Interviewer: The target is the Ada DNA repair metal-binding domain-containing protein from Hyphomicrobiales, and the binder is an antibody Fv, each chain numbered sequentially from its first residue.
Target sequence: MSKSPANLHRALDEAACWQAVQTRDKTADGQFWYGVRTTGVFCRPHCPSRPARRENVTFHATRAEAIEAGYRPCKRCKPDDERR
Starting antibody, heavy and light variable domains: VH: QVQLPESGPRLVKPSETLSLTCSVSGESINTIRKYWTWIRQHPGKGLEWIGNIAVSGNAVYSPSLKTRLTISIDTSKNQFYLRLNSATAADTAVYYCARETWNLYSGSGYWDTIDVWGQGTTVTVSS VL: DIVMTQSPLSLPVTPGEPASISCRSSQSLQDSDGNSYLDWYLQKPGQSPQLLIYLASSRASGVPDRFSGSGSGTYFTLKISRVEAEDVGVYYCMQNLELPYTFGQGTKVEIK

Predicted structure:
């Protein structure tokens, strides 16, 4: 497993994260990122792209965690672009 | 120099499983920002991206094949694999393994591309 | 899936003359920053495909400057300013805005 110890210190509330994704809550930006298994990308919570099914979504406390999990940045919400 | 030779049976009977191996040489398969990819080219038709896998084990599949397709990776052997169940004549193609790489581009973002291709292996599905 | 349509499908050329291939997508390939996620590949006879152009207009490493890409949104063009004999083969456009990545049908370029 390639998980780092940092993931063990900050547990995300997945239900709250999922609610933020479903409502495209921009105030959650920078607090977490979400990966989509079926597309292989990670996104900002308010990404305008099509809805993912909950079963295909993973939550990540940092962009580095999402990249390490094998996700690449979404081209629509550009979660890798710090200027946003 | 990175090379991606494909290997496996060249003739597959209908309803059987099509299985291929890509043996990566010239670099470690255990690399982030790279995706180990299968693409096929049908006789008289063009290219079809069929899926990839990241070193983490996360695989992404073309929707048209996802119910029959498994892509897996073995970093200790520096190999990745294709299994396509319930083969039909429509699966006859040249199969390529390939490398997708995504790169950060300063300023406005990133890009990805298929930057290394294997030489291809022809698989025929026929009784 | 995004459908990619190339024209022409067959392109006989005379060496030394220019050539042009078009590619149209069923939906925009452009992001909010103006990047268009369109690549061009060449498959020479008996070889695997090789990358020529990425992001619609950026030339891949080692690709001669007689190859240029242009366009944005839904319409893209690959130009060869002066065709050489080594440029024969099948040219493919591919979108990589979203999965599954999809290719055009190919344009066969051959010496007439």
Every structure here is modelled, and every verdict on binding is a predicted interface score, not a measurement. The first variant pairs heavy G107L, in CDR-H3, with light Y37F, in CDR-L1. What do the old residues touch, and what happens?

Designer: In the starting design, which is the first reference, heavy G107 makes a hydrogen bond from its own backbone to target R83, and light Y37 packs against target K75. The variant is inferior by the score, so the reference stays. Both contacts survive in the model: L107 keeps its backbone bond and F37 still lies on K75. The contacts therefore don't explain the loss, and the pair can't be separated.

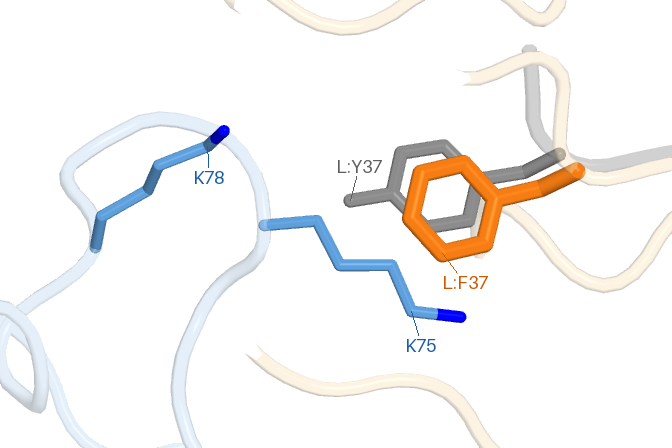
Light Y37F near target K75 and K78, with the old side chain in gray, the new one in orange and the target's residues in blue. Throughout, dashed lines are the polar contacts of just the one model drawn; some don't hold up in repeat predictions, and the text doesn't count them.

Interviewer: Next come heavy I32T in CDR-H1 and light L97F in CDR-L3.

Designer: Heavy I32 only grazes target I67, while light L97 packs on K75. Together the mutations bring a predicted gain, and the variant becomes the reference. F97 now covers both K75 and R76, and T32 lightly touches I67 and E68. Elsewhere, heavy S56 loses its packing on A69 and heavy G107 its bond to R83. A likely reason is that a broad aromatic ring suits the long, positively charged side chains there, though I32T isn't ruled out as a contributor.

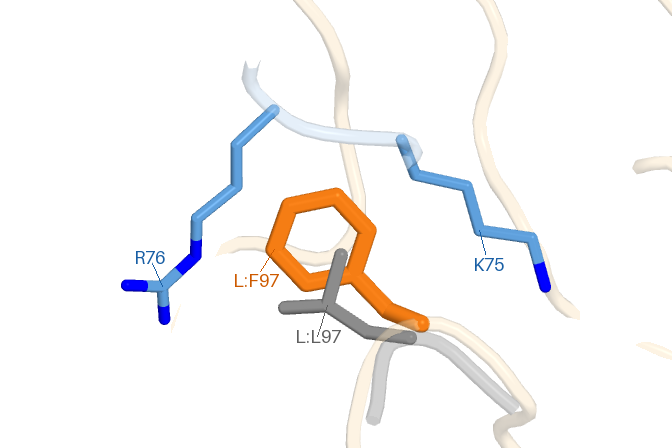
Light L97F beside target K75 and R76.

Interviewer: Now heavy R33S, in CDR-H1, with heavy V60T, in CDR-H2.

Designer: R33 has just a slight contact with target I67. V60 matters more on paper, packing on T38 and T39. The calculation disfavors this variant, and the reference is kept. S33 has no lasting contact, and T60 merely skims R37, T38, T39 and G40. Heavy N58 also loses its hold on R37, although S56 regains packing on A69. Threonine is less greasy than valine, which may weaken the packing, but R33S could share the blame.

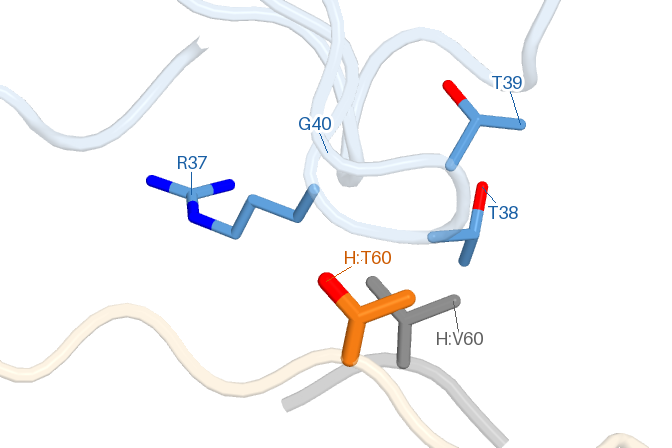
Heavy V60T near target R37, T38, T39 and G40.

Interviewer: What about heavy S56L in CDR-H2 together with heavy D112S in CDR-H3?

Designer: The side chain of S56 hydrogen-bonds to the backbone of target A69, and D112 forms salt bridges with R72 and K75. Here there is a large predicted loss, so the reference is unchanged. The model no longer settles on a way for the antibody to sit, which leaves no new contacts to read. Serine has no charge to offer R72 and K75, a plausible cause, yet S56L changes at the same time.

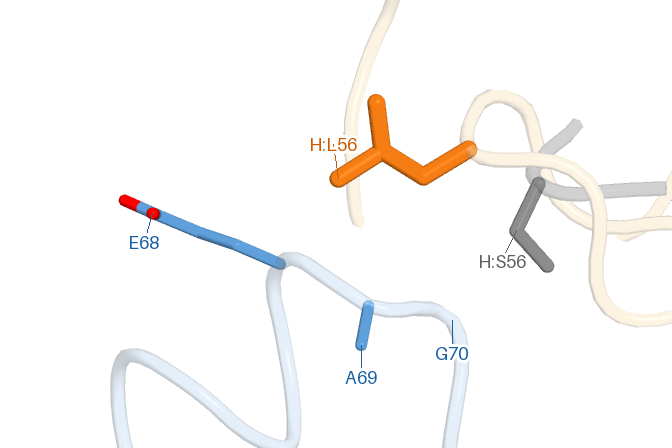
Heavy S56L near target E68, A69 and G70.

Interviewer: Then heavy S108A, in CDR-H3, and light D31E, in CDR-L1. The second keeps the negative charge.

Designer: Heavy S108 makes only a faint contact with target K78. Light D31 packs on that same lysine and forms a salt bridge with it. By the score the variant is far inferior, and it is set aside. No dependable placement emerges. Glutamate is longer than aspartate, so the charge may not fit as well, but with S108A alongside, that remains a guess.

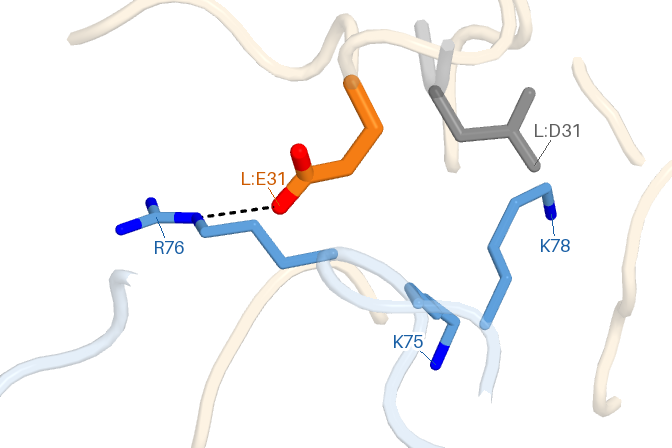
Light D31E near target K75, R76 and K78.

Interviewer: Another pair: heavy N58E in CDR-H2 and light D33W in CDR-L1.

Designer: Heavy N58 packs on target R37 and its side chain hydrogen-bonds to that residue's backbone. Light D33 has a salt bridge with K78, but also sits near D81, which carries the same negative charge. The calculation strongly disfavors the variant, leaving the reference in place. Its binding pose is too uncertain to interpret. Tryptophan removes the clash of like charges but also the charge that pairs with K78, and the latter may cost more. N58E is an equally open suspect.

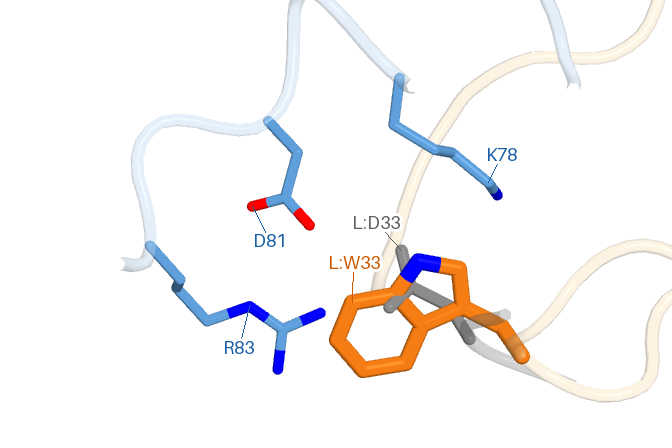
Light D33W near target K78, D81 and R83.

Interviewer: Two tryptophans now, heavy Y35W in CDR-H1 and light D31W in CDR-L1.

Designer: The side chain of heavy Y35 hydrogen-bonds to the backbones of target G70 and R72, and it packs on R72. Light D31 holds K78 through its salt bridge. A large predicted loss follows, and the reference carries on. The modelled complex is again unreliable. Tryptophan at light 31 can't supply the negative charge that K78 had as a partner, which may be part of the trouble. The effect of Y35W can't be isolated.

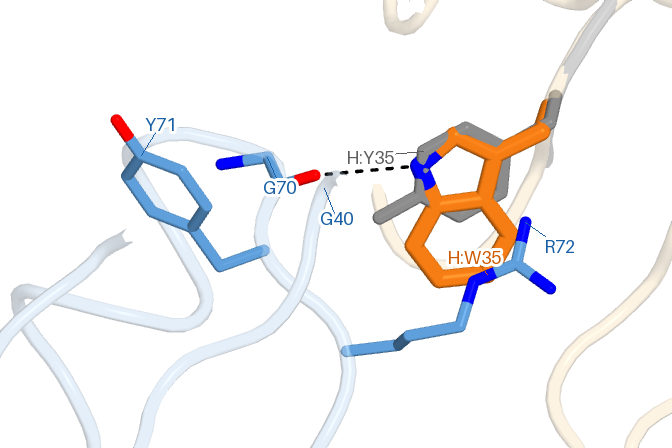
Heavy Y35W near target G40, G70, Y71 and R72.

Interviewer: Heavy S56K comes with heavy D112W. Does bulk make up for the lost charge?

Designer: The reference has S56 bonded to the backbone of A69, and D112 in salt bridges with R72 and K75. The variant is far inferior by the score, so neither mutation is carried forward. This time the contacts can be read: K56 packs on E68 and A69, and W112 on R72, P73 and K75. Some polar contacts appear too, including heavy N52 to R72 and light D33 to R83, while N58 loses R37 and V60 loses T38. The missing salt bridges at 112 are the likeliest cost, with S56K as a possible accomplice.

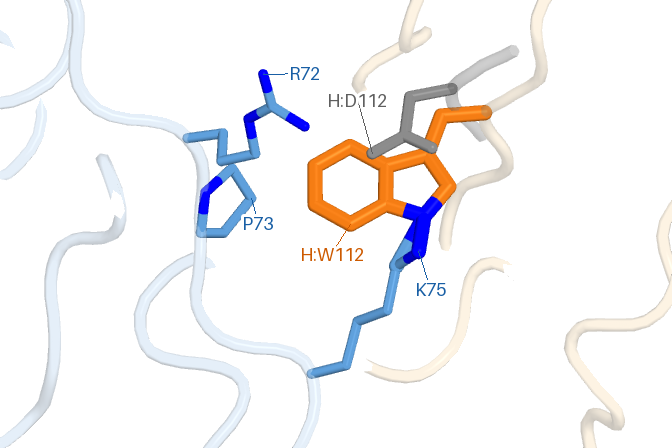
Heavy D112W near target R72, P73 and K75.

Interviewer: Heavy N58Y in CDR-H2 is next, with light N96L in CDR-L3.

Designer: N58 bonds to the backbone of target R37 and packs on it. Light N96 uses its own backbone to hydrogen-bond to K75. Again the predicted loss is large, and the reference holds. Yet Y58 touches more than N58 did: it bonds to the backbones of V36 and R37 and packs on R37, G40, G70 and Y71. L96 keeps its backbone bond. Elsewhere, heavy V60 loses its packing on T38 and T39, and Y35 its bond to the backbone of R72. Those losses may matter, but the contacts don't fully account for so large a drop.

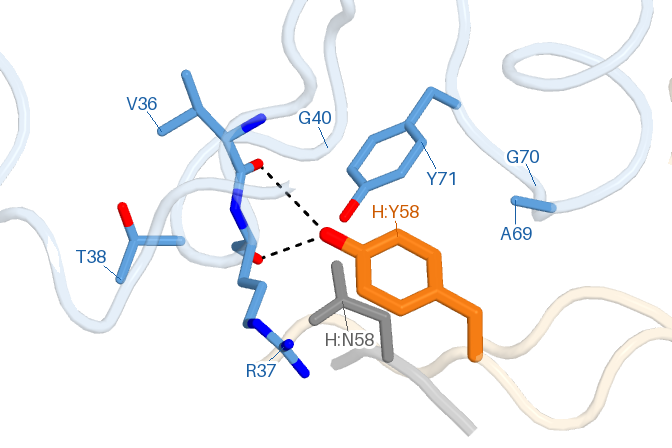
Heavy N58Y near target V36, R37, T38, G40, A69, G70 and Y71.

Interviewer: Heavy T32I restores the starting residue in CDR-H1, and heavy S56E joins it in CDR-H2.

Designer: T32 only brushes target I67 and E68, and S56 holds the backbone of A69. The score calls this variant level with the reference, which therefore stays. I32 has no steady contact, while E56 trades the hydrogen bond for packing on A69 and G70. Heavy D112 also gains packing on R72. The gains and losses may simply offset each other. Since both mutations arrive together, this doesn't show what either does alone.

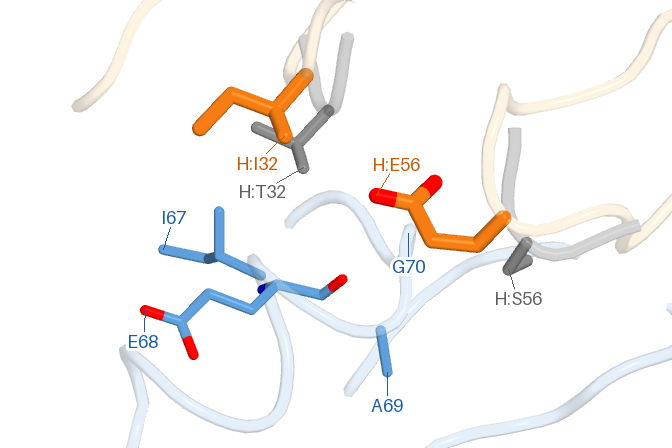
Heavy S56E and T32I near target I67, E68, A69 and G70.

Interviewer: Heavy V55H and heavy A59T, both in CDR-H2?

Designer: V55 has no steady contact with the target, and A59 is barely in reach of R37. The calculation favors the variant, and it becomes the reference, carrying H55 and T59 as well as T32 and F97. The H55 side chain now hydrogen-bonds to the backbone of target E68, whereas T59 touches R37 as lightly as A59 did. A polar ring in place of a greasy side chain with nothing to hold is the likelier source of the gain, though A59T was not tried separately.

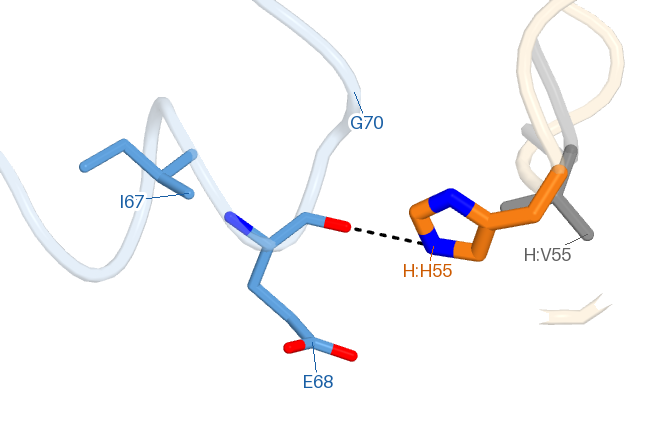
Heavy V55H near target I67, E68 and G70.

Interviewer: With that reference, heavy D112T and light N96L.

Designer: D112 packs on target R72 and has salt bridges with R72 and K75, and light N96 bonds to K75 through its backbone. This variant brings a large predicted loss and is dropped. No trustworthy arrangement remains to describe. Threonine is uncharged, so losing the pairing with R72 and K75 is a reasonable suspicion, with N96L still a possible contributor.

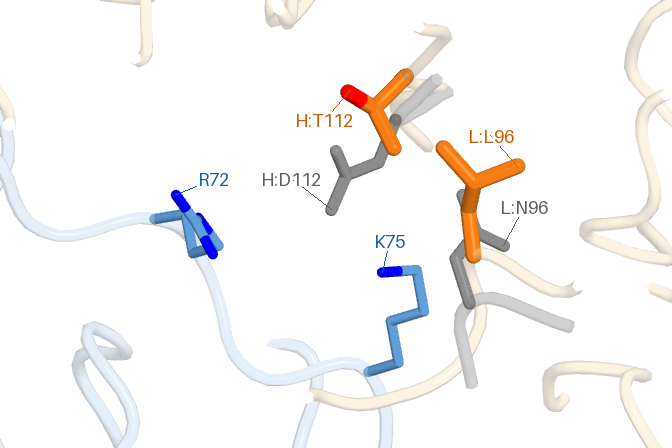
Heavy D112T and light N96L near target R72 and K75.

Interviewer: Heavy S56D, then, with light D31A?

Designer: S56 holds the backbone of A69, and light D31 packs on and salt-bridges K78. The variant is heavily disfavored by the calculation, and the reference remains. The model gives no firm placement. Alanine leaves K78 without its charged partner at light 31, which may explain much of it, but S56D can't be cleared.

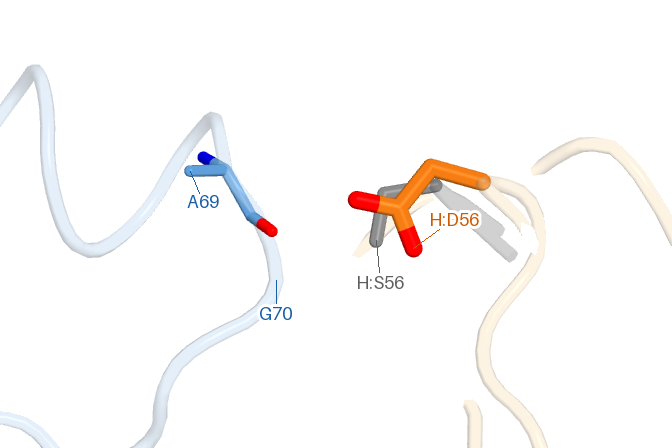
Heavy S56D near target A69 and G70.

Interviewer: Heavy L104Y, in CDR-H3, and light S32G, in CDR-L1.

Designer: L104 packs on target D80, and light S32 hydrogen-bonds to R84. The score can't separate this variant from the reference, so nothing changes. Y104 still packs on D80, while G32, having no side chain, loses R84. Heavy Y110 gains packing on K78 and D112 on K75, which may compensate.

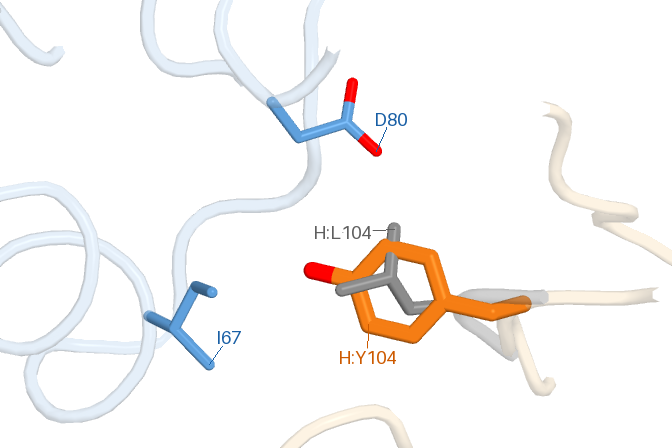
Heavy L104Y near target I67 and D80.

Interviewer: D112T returns on the heavy chain, now with light D33Q.

Designer: D112 still pairs with target R72 and K75. Light D33 has salt bridges with K78 and R84, along with its like-charged neighbour D81. Once more the variant is far inferior by the score, and the reference is retained. Its pose can't be relied on. Both mutations swap a negative charge for a neutral side chain facing basic residues, which fits the loss without dividing it between them.

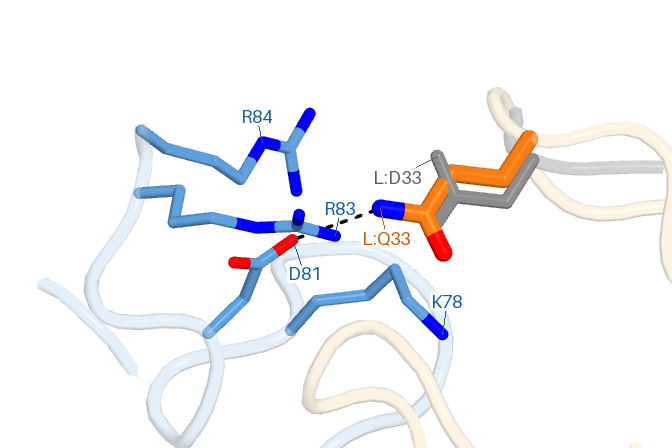
Light D33Q near target K78, D81, R83 and R84.

Interviewer: Two light-chain mutations: S32K in CDR-L1 and E98Q in CDR-L3.

Designer: S32 hydrogen-bonds to target R84, and E98 forms a salt bridge with R76. The outcome is a tie, and the reference is kept. K32 packs on K78 despite the matching charge, and Q98 stays in touch with R76 through a hydrogen bond. Heavy A54 also gains packing on G70. Glutamine is still polar, which may be why losing the charge at 98 looks tolerable here.

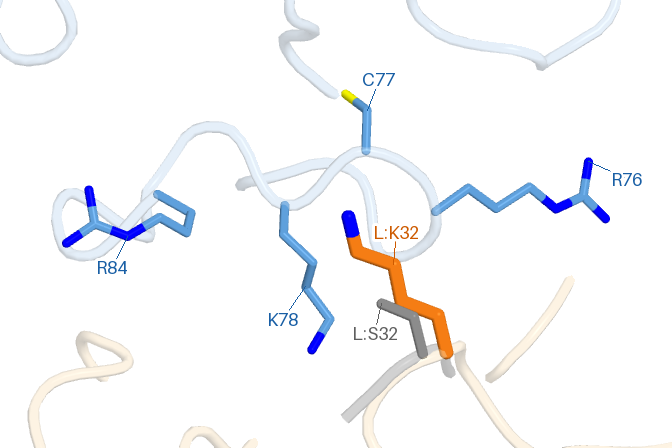
Light S32K near target R76, C77, K78 and R84.

Interviewer: Light D31Y and light F97E?

Designer: D31 salt-bridges K78, and F97 lies over K75 and R76. The prediction is a large loss, so both original residues stay. The variant has no settled pose. Tyrosine lacks the charge that K78 pairs with, one plausible reason. The glutamate at 97 would face basic residues, so charge alone doesn't argue against it, and its own effect is unknown.

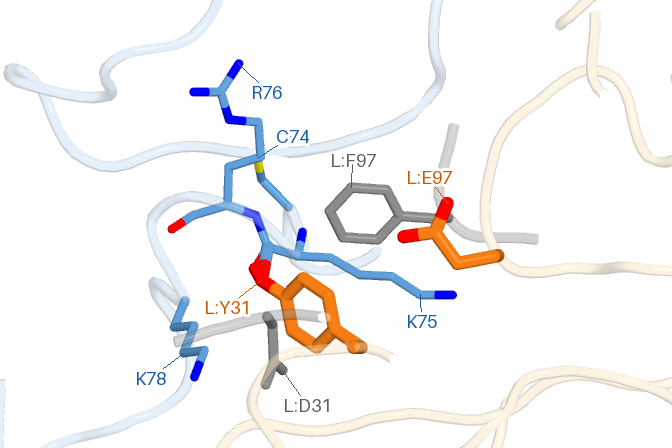
Light D31Y and F97E near target C74, K75, R76 and K78.

Interviewer: And heavy N58L, in CDR-H2, with heavy E100D, in CDR-H3?

Designer: N58 bonds to the backbone of target R37 and packs on it, and E100 forms a salt bridge with R72. This variant is superior by the score and replaces the reference. L58 leaves R37 and packs on G70 and Y71, while D100 keeps the salt bridge. H55 now reaches the side chain of E68 as well, and A54 packs on G70. In exchange, Y35 loses its contacts with G70, and L104 its packing on D80. Greasy packing by leucine is a likely help, though E100D may contribute.

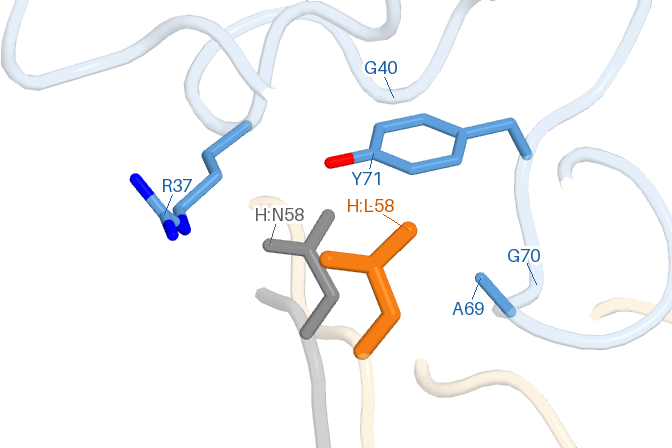
Heavy N58L near target R37, G40, A69, G70 and Y71.

Interviewer: So which design stands at the end?

Designer: That last variant is the overall best, with a large predicted gain over the start and a confidently modelled interface. It carries heavy I32T, V55H, N58L, A59T and E100D, plus light L97F.
Final design, heavy and light variable domains: VH: QVQLPESGPRLVKPSETLSLTCSVSGESINTTRKYWTWIRQHPGKGLEWIGNIAHSGLTVYSPSLKTRLTISIDTSKNQFYLRLNSATAADTAVYYCARDTWNLYSGSGYWDTIDVWGQGTTVTVSS VL: DIVMTQSPLSLPVTPGEPASISCRSSQSLQDSDGNSYLDWYLQKPGQSPQLLIYLASSRASGVPDRFSGSGSGTYFTLKISRVEAEDVGVYYCMQNFELPYTFGQGTKVEIK

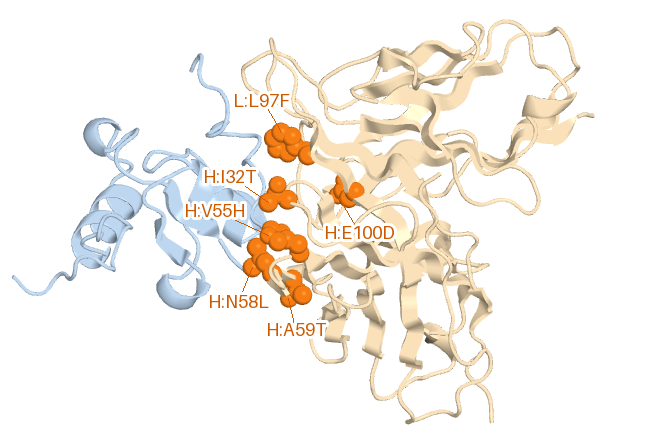
The whole final complex, with the target in pale blue, the binder in pale orange and the side chains that differ from the start as orange spheres.

Interviewer: What does this target want from a binder?

Designer: Above all, the predictions favor negative charge facing its basic patch. Heavy D112 pairs with R72 and K75, and light D31 and D33 with K78. Every variant that replaces one of them is far worse, even with glutamate at light 31, though each also carries another mutation. Heavy 100 keeps its salt bridge with R72 as either glutamate or aspartate. Light 98 needs at least a polar group for R76, since glutamine ties in its one trial.

Light 97 favors an aromatic ring over K75 and R76. Along the stretch from E68 to Y71, heavy 55 favors a histidine that can hydrogen-bond to E68, and heavy 58 a leucine against G70 and Y71. Tyrosine and glutamate at 58 both come with large losses, but never alone. Heavy V60 looks better greasy, against T39, with the same caution.

Heavy S56 is less clear: glutamate ties, while leucine, lysine and aspartate fail alongside changes at heavy 112 or light 31. Heavy Y35, W102 and Y110 also carry contacts in the final model; Y35W fails only in company, and the other two are never varied. What to avoid, then, is stripping the acidic residues that face R72, K75 and K78, or counting on extra contacts to repay that loss: tryptophan at heavy 112 touches plenty and still scores far worse.